Design review of a minibinder against a Peronosporaceae protein-tyrosine-phosphatase

The target was a protein-tyrosine-phosphatase from Peronosporaceae.

Target sequence: MSFMPHVNDLVSRGVRAVVNMCDEYAGPEKQYKRQHIQQLRLPTVDHAEPSLSALEAAVSFIRAQKQRGVRTYVHCKAGSGRSAAVALCWLVAHRGMTPQEAQTYLNEKRQVRPSLYLQPNVRAFCNKISGE

Starting minibinder sequence: MKPEYERLMDAFIEGIKNKNFERLLEVVRRYAESDDKDDIVFSGGGLDERLIRRGLITKEEADELFRVFERNMESEDKEEFERLLERFVRRLR

Modelled complex:
């Protein structure tokens, strides 16, 4: 697992949106409603890669929030797999990185699984971005 | 070139190793106050995996620590989180 900040700390950073990749944890839904935080739940079994549709939904949601000036908190339980796959796909889609560049970028910031870019669904997502 | 998030993870791991409750609280507060201004706020790094790999906690203890952090997200009572974290640290081993 990773650090999980208090909802008030997320709000103070401009977070009004959450992507929750946990199958095992619904998040603090009462707090999110009270703080007007929109949560997208994309349940993925722990230790499994996210589905292609989950990756697409997550990236689309983050893009929509960014267009509104809203930051998005992306998490799972451990933070090294499921949510990191979403973060990688975001970097490829939004920053124009290659999958390998995005993998390197994430590894330089924090310890995540070293071969996220090789996961079948991540590869499928990245290929669609390149128009293949 | 160690980023701030990784320095916080290292400090937390050291705090667990030394059973230093005050250090752990300091790290949690610093994380809550940090802001890298990226478009997404991403919580990564596999803290429980790192602690287990180093032999510092068991899987059961990692699950308990996760529940402590769940309470941190939701609790209106900031003292509750601190009490739960202190109890967790005292029960290690």
């Amino acid at each position: 697992m990773s650090f999980m900040p208090h909802v008030n700390d997320l709000v103070s950073r401009g977070v009004r949106a959450v992507v929750n990749m946990c199958d095992e944890y619904a998040g603090p839904e009462k707090q999110y409603k009270r703080q007007h935080i929109q949560q997208l739940r994309l349940p993925t079994v722990d230790h499994a890669e996210p589905s292609l549709s989950a990756l697409e939904a997550a990236v689309s949601f983050i893009r929509a929030q960014k267009q509104r000036g809203v930051r998005t908190y992306v998490h799972c339980k451990a933070g090294s797999g499921r949510s990191a796959a979403v973060a990688l796909c975001w970097l490829v889609a939004h920053r124009g990185m290659t999958p390998q560049e995005a993998q390197t970028y994430l590894n330089e910031k924090r310890q995540v699984r070293p071969s996220l870019y090789l996961q079948p669904n991540v590869r499928a997502f990245c290929n669609k971005i390149s128009g293949e | 070139m160690k980023p701030e998030y990784e320095r916080l993870m290292d400090a937390f791991i050291e705090g667990i190793k030394n059973k230093n409750f005050e250090r752990l609280l300091e790290v949690v507060r610093r994380y809550a106050e940090s802001d890298d201004k990226d478009d997404i706020v991403f919580s990564g790094g596999g803290l429980d995996e790192r602690l287990i790999r180093r032999g510092l906690i068991t899987k059961e203890e990692a699950d308990e620590l996760f529940r402590v952090f769940e309470r941190n997200m939701e609790s209106e009572d900031k003292e509750e989180f601190e009490r739960l974290l202190e109890r967790f640290v005292r029960r290690l081993r």

Nothing was measured experimentally; all structures and binding effects were computed predictions.

Variant 1 made the swaps M9Q, E33Q and F42W in the starting binder. Helical M9 lay against target F3, E33 grazed target R13, and loop residue F42 nestled among target S83, A84, A87, R110 and V112. The calculation favored the variant, and it became the baseline. W42 kept the backbone hydrogen bond to target R110 and newly reached V74 and L106, while both glutamines made only glancing contact. The larger ring probably filled a mostly nonpolar pocket better, though it was not tested alone.

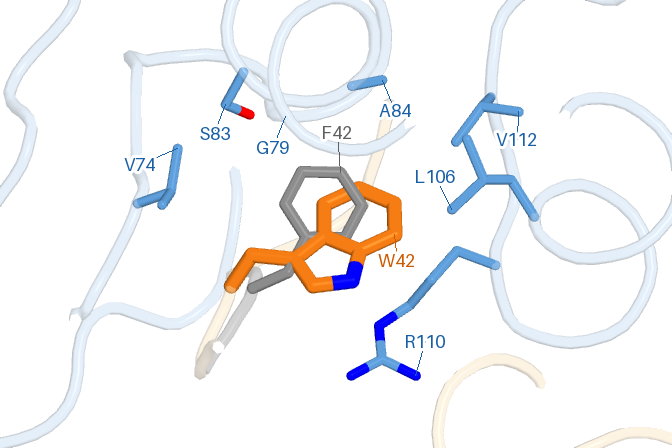
F42W among target V74, L106, R110 and V112, with the old side chain gray, the new one orange and target residues blue. Only one of the repeated predictions is pictured each time, with dashes for its possible hydrogen bonds; the text follows the consensus of the predictions, so the two can differ.

Variant 2 combined L8A, E49N and F69L. L8 touched target F3, E49 skimmed target S80, and F69 in helix 4 rested on target M1 and F3. This design ranked far lower than the baseline. A8 still reached target F3, but L69 kept only M1, and binder Y31 lost its contacts with target P5 and R13. Shrinking two hydrophobic side chains may have loosened the enclosure around target F3.

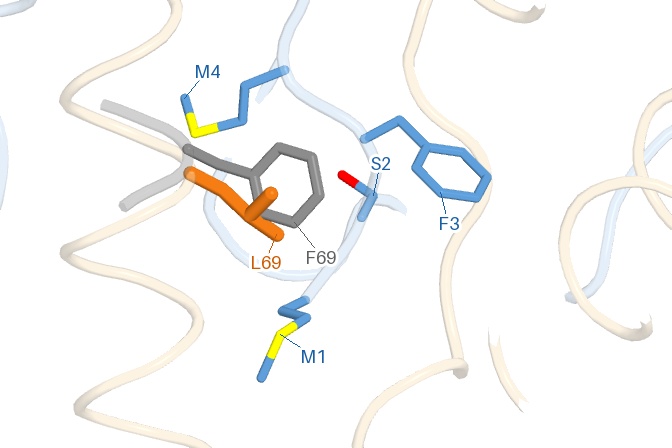
F69L beside target M1, F3 and M4.

Variant 3 carried E6L, A32I and F66W. E6 in helix 1 had no lasting partner, A32 met target D9 and R13, and F66 in helix 4 touched target M1, M4 and K77. The ranking hardly moved, and the baseline was kept. L6 reached target K109 and R110, and W66 added Y25, while binder Y31 lost target P5. The contacts did not explain why these additions brought no gain.

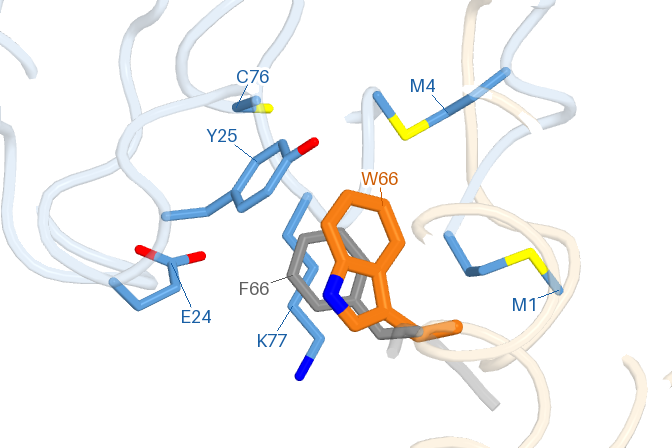
F66W with target M1, M4, Y25 and K77.

Variant 4 introduced Q33Y, S34W and K59D. Q33 grazed target R13, the backbone of loop residue S34 hydrogen-bonded to that arginine, and K59 sat near the like charge of target K77. The swaps were predicted to weaken binding. Y33 leaned on target R13, but W34 lost the hydrogen bond, and binder Y5 and V27 left target F3. Bulky rings at the end of helix 2 may have cost more than any relief of charge repulsion returned.

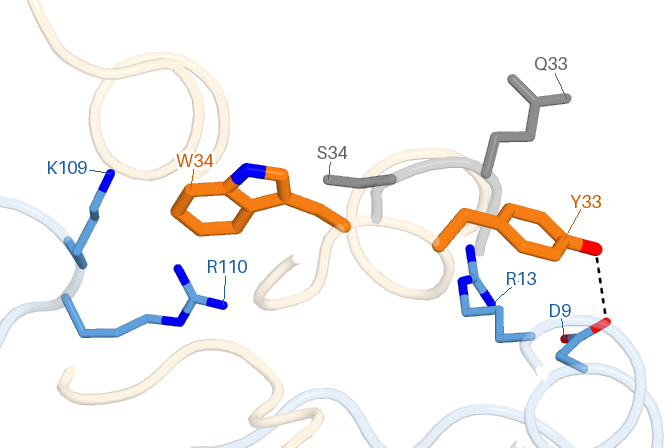
Q33Y and S34W near target R13 and R110.

Variant 5 paired G46E with D48F, around the start of helix 3. G46 shared a backbone hydrogen bond with target A78, and D48 bonded to the backbone of target M1. The calculation disfavored the pair. The E46 backbone switched to target Q111, F48 touched M1 without bonding, and binder L47 also lost its bond to M1. This turn probably relied on glycine's flexibility, aspartate's hydrogen bond, or both.

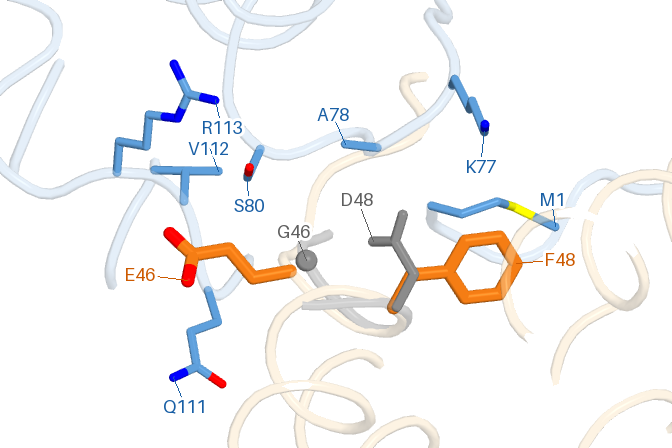
G46E and D48F with target M1, A78, S80 and Q111.

Variant 6 comprised D36Q, L47V and N72G. Loop residue D36 formed salt bridges with target K109 and R110, L47 held target M1 and F3, and N72 hydrogen-bonded to the backbone of target M4. It ranked lower. Neutral Q36 gave up the salt bridges, V47 kept its nonpolar contacts but lost a backbone bond to target M1, and G72 had no side chain to offer M4. Any of these polar losses could have been responsible.

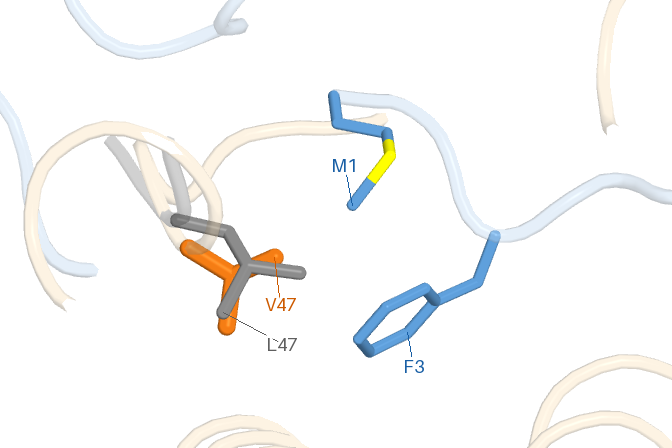
L47V beside target M1 and F3.

In variant 7 the swaps were V27Y, D35Y and W42Y. V27 in helix 2 touched target F3, D35 paired with target R71, and W42 occupied its pocket. Predicted binding weakened. Y27 only grazed target F3, Y35 exchanged the salt bridge for contact with target P5 and R13, and Y42 lost target V74, A84 and V112. Tyrosine likely filled the pocket less fully, though the other swaps may have shared the cost.

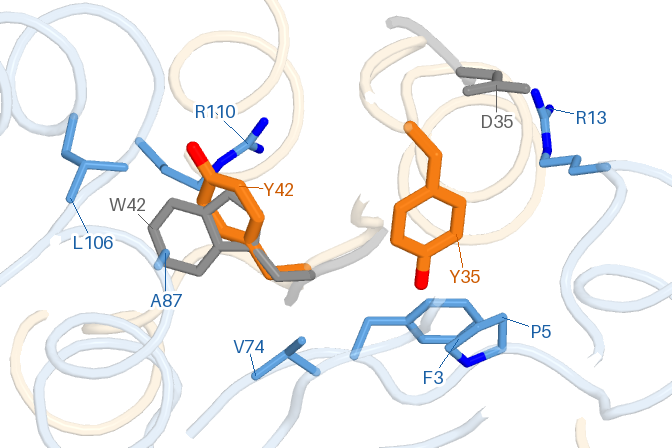
W42Y and D35Y with target P5, R13, L106 and R110.

Variant 8 brought L8N, R50N and M73D. L8 rested on target F3, R50 skimmed target Q111, and M73 in helix 4 lay against target M4 and P28. The set was disfavored by the calculation. N8 shifted to target M1, and D73 gained a hydrogen bond to target Y25 but left M4. Short polar side chains seemed poor replacements on these nonpolar surfaces.

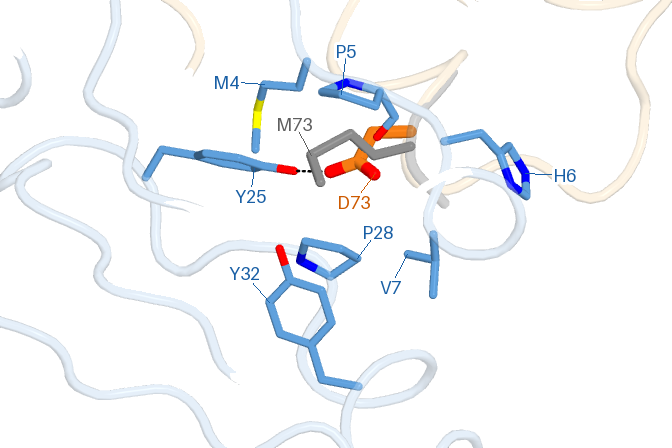
M73D among target M4, Y25 and P28.

Variant 9 made the swaps D48N, R50E and E76S. D48 bonded to the backbone of target M1, R50 lay at the edge of target Q111, and loop residue E76 engaged target Q31 and R34. The result ranked below the baseline. N48 touched target M1 without the hydrogen bond, and S76 lost both a hydrogen bond and a salt bridge. One or both of the original carboxylates probably mattered.

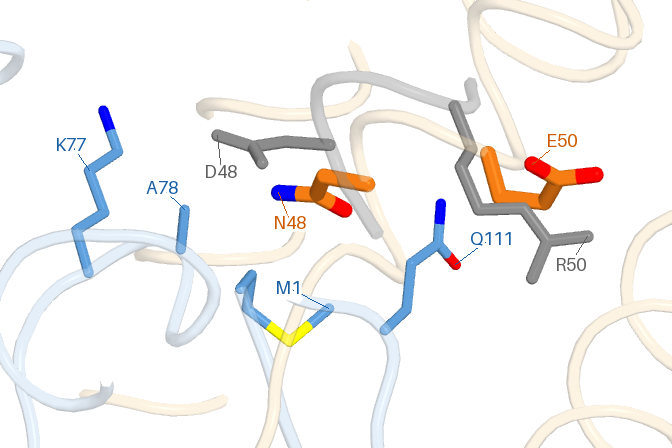
D48N and R50E near target M1 and Q111.

Variant 10 combined E6P, L8R and L47Y. E6 had no consistent contact, L8 touched target F3, and L47 gripped target M1 and F3. These changes were predicted to weaken binding. R8 came close to the like charge of target R110, and Y47 lost the backbone bond to target M1. Repulsion and the missing bond were plausible causes, and proline may also have strained helix 1.

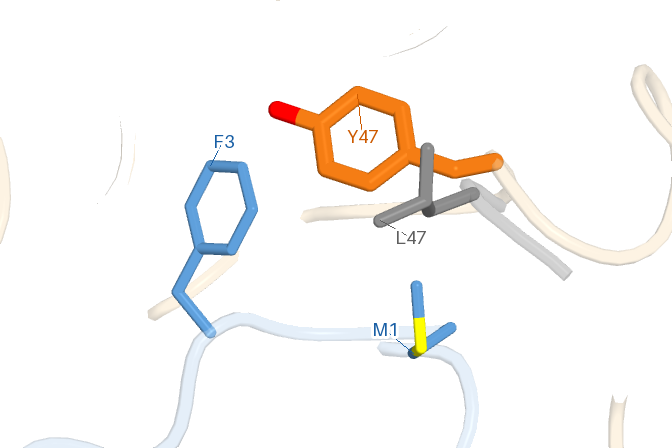
L47Y with target M1 and F3.

Variant 11 joined W42G to F66W. W42 filled the pocket lined by target V74, L106 and V112, and F66 touched target M1, M4 and K77. The calculation strongly disfavored this variant. No reliable bound arrangement emerged, so new contacts could not be read. Since F66W had been tolerated in variant 3, emptying the pocket was the likelier cause.

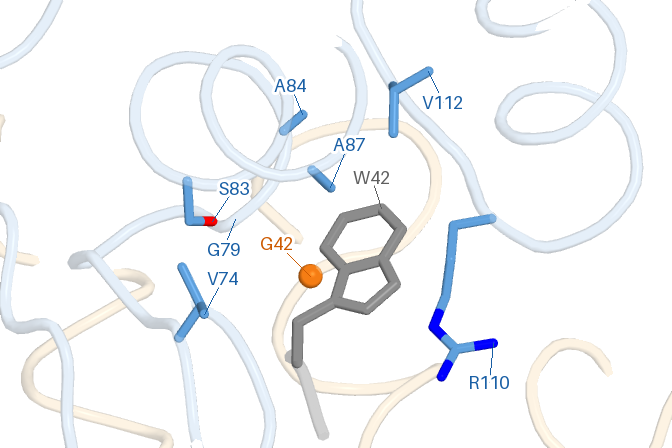
W42G, with the variant laid onto the baseline's pose, among target V74, A84, R110 and V112.

Variant 12 carried D35E, M73I and E74L. D35 formed a salt bridge with target R71, M73 touched target M4 and P28, and E74 hydrogen-bonded to target Y25. It fell far lower in the ranking. I73 kept its partners, but E35 lost steady contact, L74 could not bond to target Y25, and binder S43 lost its bonds to target F3 and Y73. The broken salt bridge suggested that length mattered as well as charge at binder position 35.

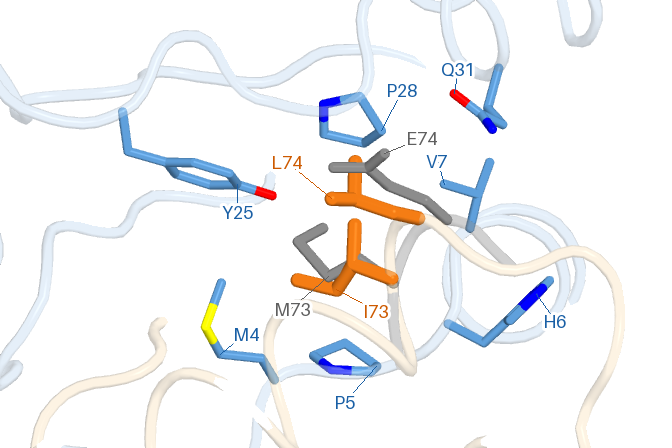
M73I and E74L near target M4, Y25, P28 and Q31.

Variant 13 paired E6L with S34L. E6 still lacked a stable partner, and S34 bonded through its backbone to target R13. The pair was predicted to strengthen binding, and both swaps entered the baseline. L6 lay along target K109, R110 and Q111, while L34 preserved the backbone bond. Leucine may have suited the aliphatic stems of those target side chains, but E6L had also appeared in the neutral variant 3, so the credit remained uncertain.

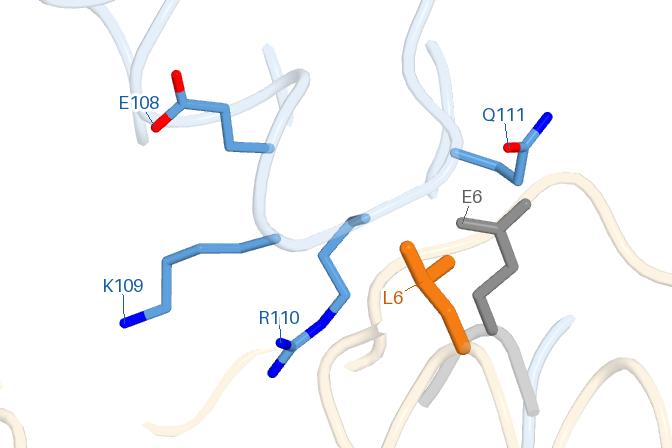
E6L beside target K109, R110 and Q111.

Variant 14 introduced G15A, F66W and E70L. G15 in helix 1 made no lasting contact, F66 touched target M4, Y25 and K77, and E70 in helix 4 leaned on target Y25. It ranked about level with the baseline and was not carried forward. W66 traded target Y25 for M1, and L70 stayed against Y25, perhaps amounting to an even exchange.

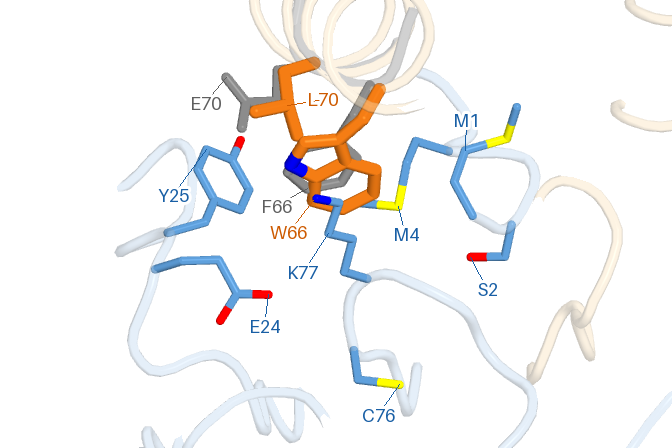
F66W and E70L with target M1, M4, Y25 and K77.

Variant 15 comprised D39Y, W42P and V89L. Loop residue D39 formed a salt bridge with target K66 and touched W90, W42 sat in its pocket, and V89 in helix 5 had no steady partner. Predicted binding weakened sharply. Y39 lost the salt bridge, and P42 only skimmed the target, without the backbone bond to R110. Proline, being small and lacking an amide hydrogen, probably could not replace tryptophan's anchoring.

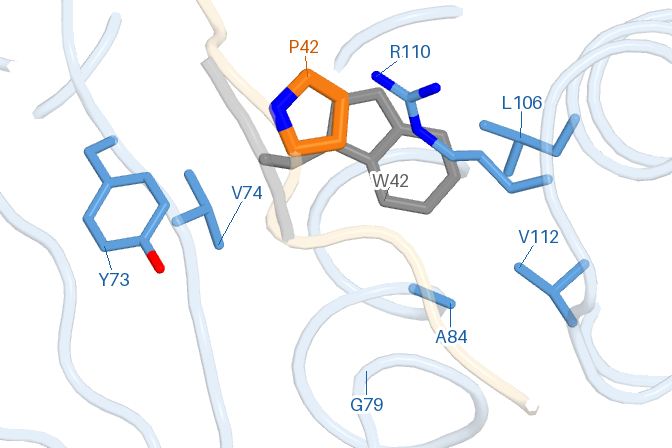
W42P near target Y73, V74 and R110.

In variant 16 the swaps were Y31F, L47I and F69R. Y31 in helix 2 hydrogen-bonded to the backbone of target F3, while L47 and F69 both contacted target M1 and F3. The calculation disfavored the combination. F31 lacked the hydroxyl for that bond, I47 lost steady contact, and R69 left target M1 while bonding to the backbone of K77. The new bond apparently did not make up for a looser hold on the target's N-terminus.

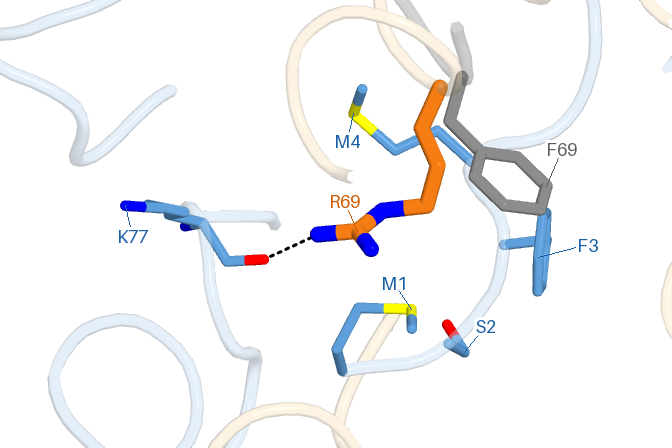
F69R with target M1, F3 and K77.

Variant 17 brought F12Y, K37S and I40E. F12 touched target F3, K37 grazed target R71, and loop residue I40 was tucked against target I62, V74 and W90. This design ranked lower. Y12 and S37 kept similar contacts, but E40 left the hydrophobic patch, and binder D38 lost its backbone bond to target R71. The cost of burying a charge likely drove the glutamate out.

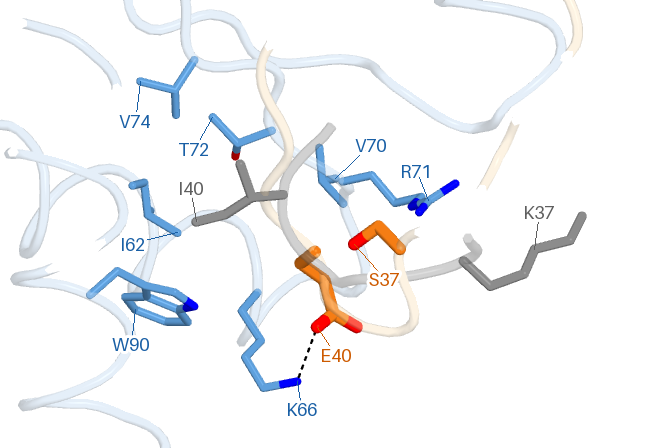
I40E and K37S near target I62, R71, V74 and W90.

Variant 18 combined Q9E, E49Y and E70L. Q9 skimmed target F3 and Q111, E49 in helix 3 hydrogen-bonded to target S80, and E70 touched target Y25. The calculation favored the set, and all three swaps were kept. E9 bonded to the backbone of target Q111, Y49 rested on target H47, and L70 spanned target M4 and Y25. These gains seemingly outweighed W42's lost contact with target V74 and A84. No swap was isolated, and E70L had also been part of the neutral variant 14.

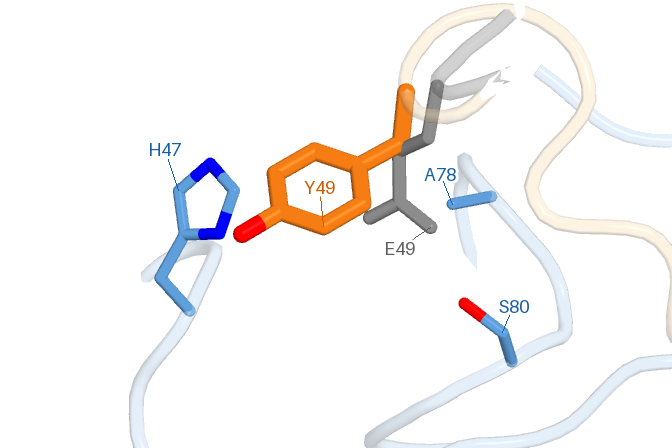
E49Y beside target H47, A78 and S80.

Variant 18 was the best design overall, ranking far higher than the start, with a confidently predicted interface. Its net swaps were E6L, M9E, E33Q, S34L, F42W, E49Y and E70L.

Final sequence: MKPEYLRLEDAFIEGIKNKNFERLLEVVRRYAQLDDKDDIVWSGGGLDYRLIRRGLITKEEADELFRVFLRNMESEDKEEFERLLERFVRRLR

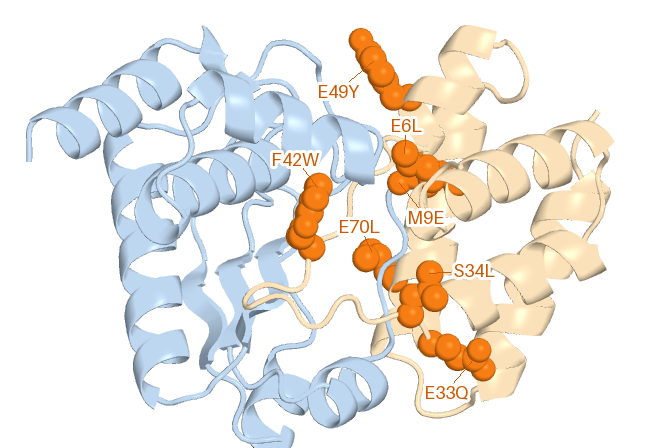
The final complex, with the target pale blue, the binder pale orange and side chains that differ from the start as orange spheres.

The predictions favored a binder loop that paired with the target strand at T72 and V74 through the backbones of binder D39 and V41. It was anchored by hydrophobic I40 and by tryptophan at binder position 42, against target L106, R110 and V112. Binder D35, D36 and D39 supplied salt bridges to the surrounding basic residues. A second hold enclosed target M1 and F3, using aromatic Y31 and F69, leucine at 47, and a turn containing G46 and D48. Nonpolar L70 and M73 covered target M4, while binder L6, E9, L34 and Y49 were favored as parts of combinations.

The calculation disfavored variants that put smaller residues at binder position 42, charge at 40, 69 or 73, or small or polar residues at 8. It also disfavored those that replaced binder residues 46 to 48 or broke the loop's salt bridges. Because swaps always came in groups, each preference was an inference, but the predictions consistently favored keeping both holds and their polar bonds while adding contacts at the edges.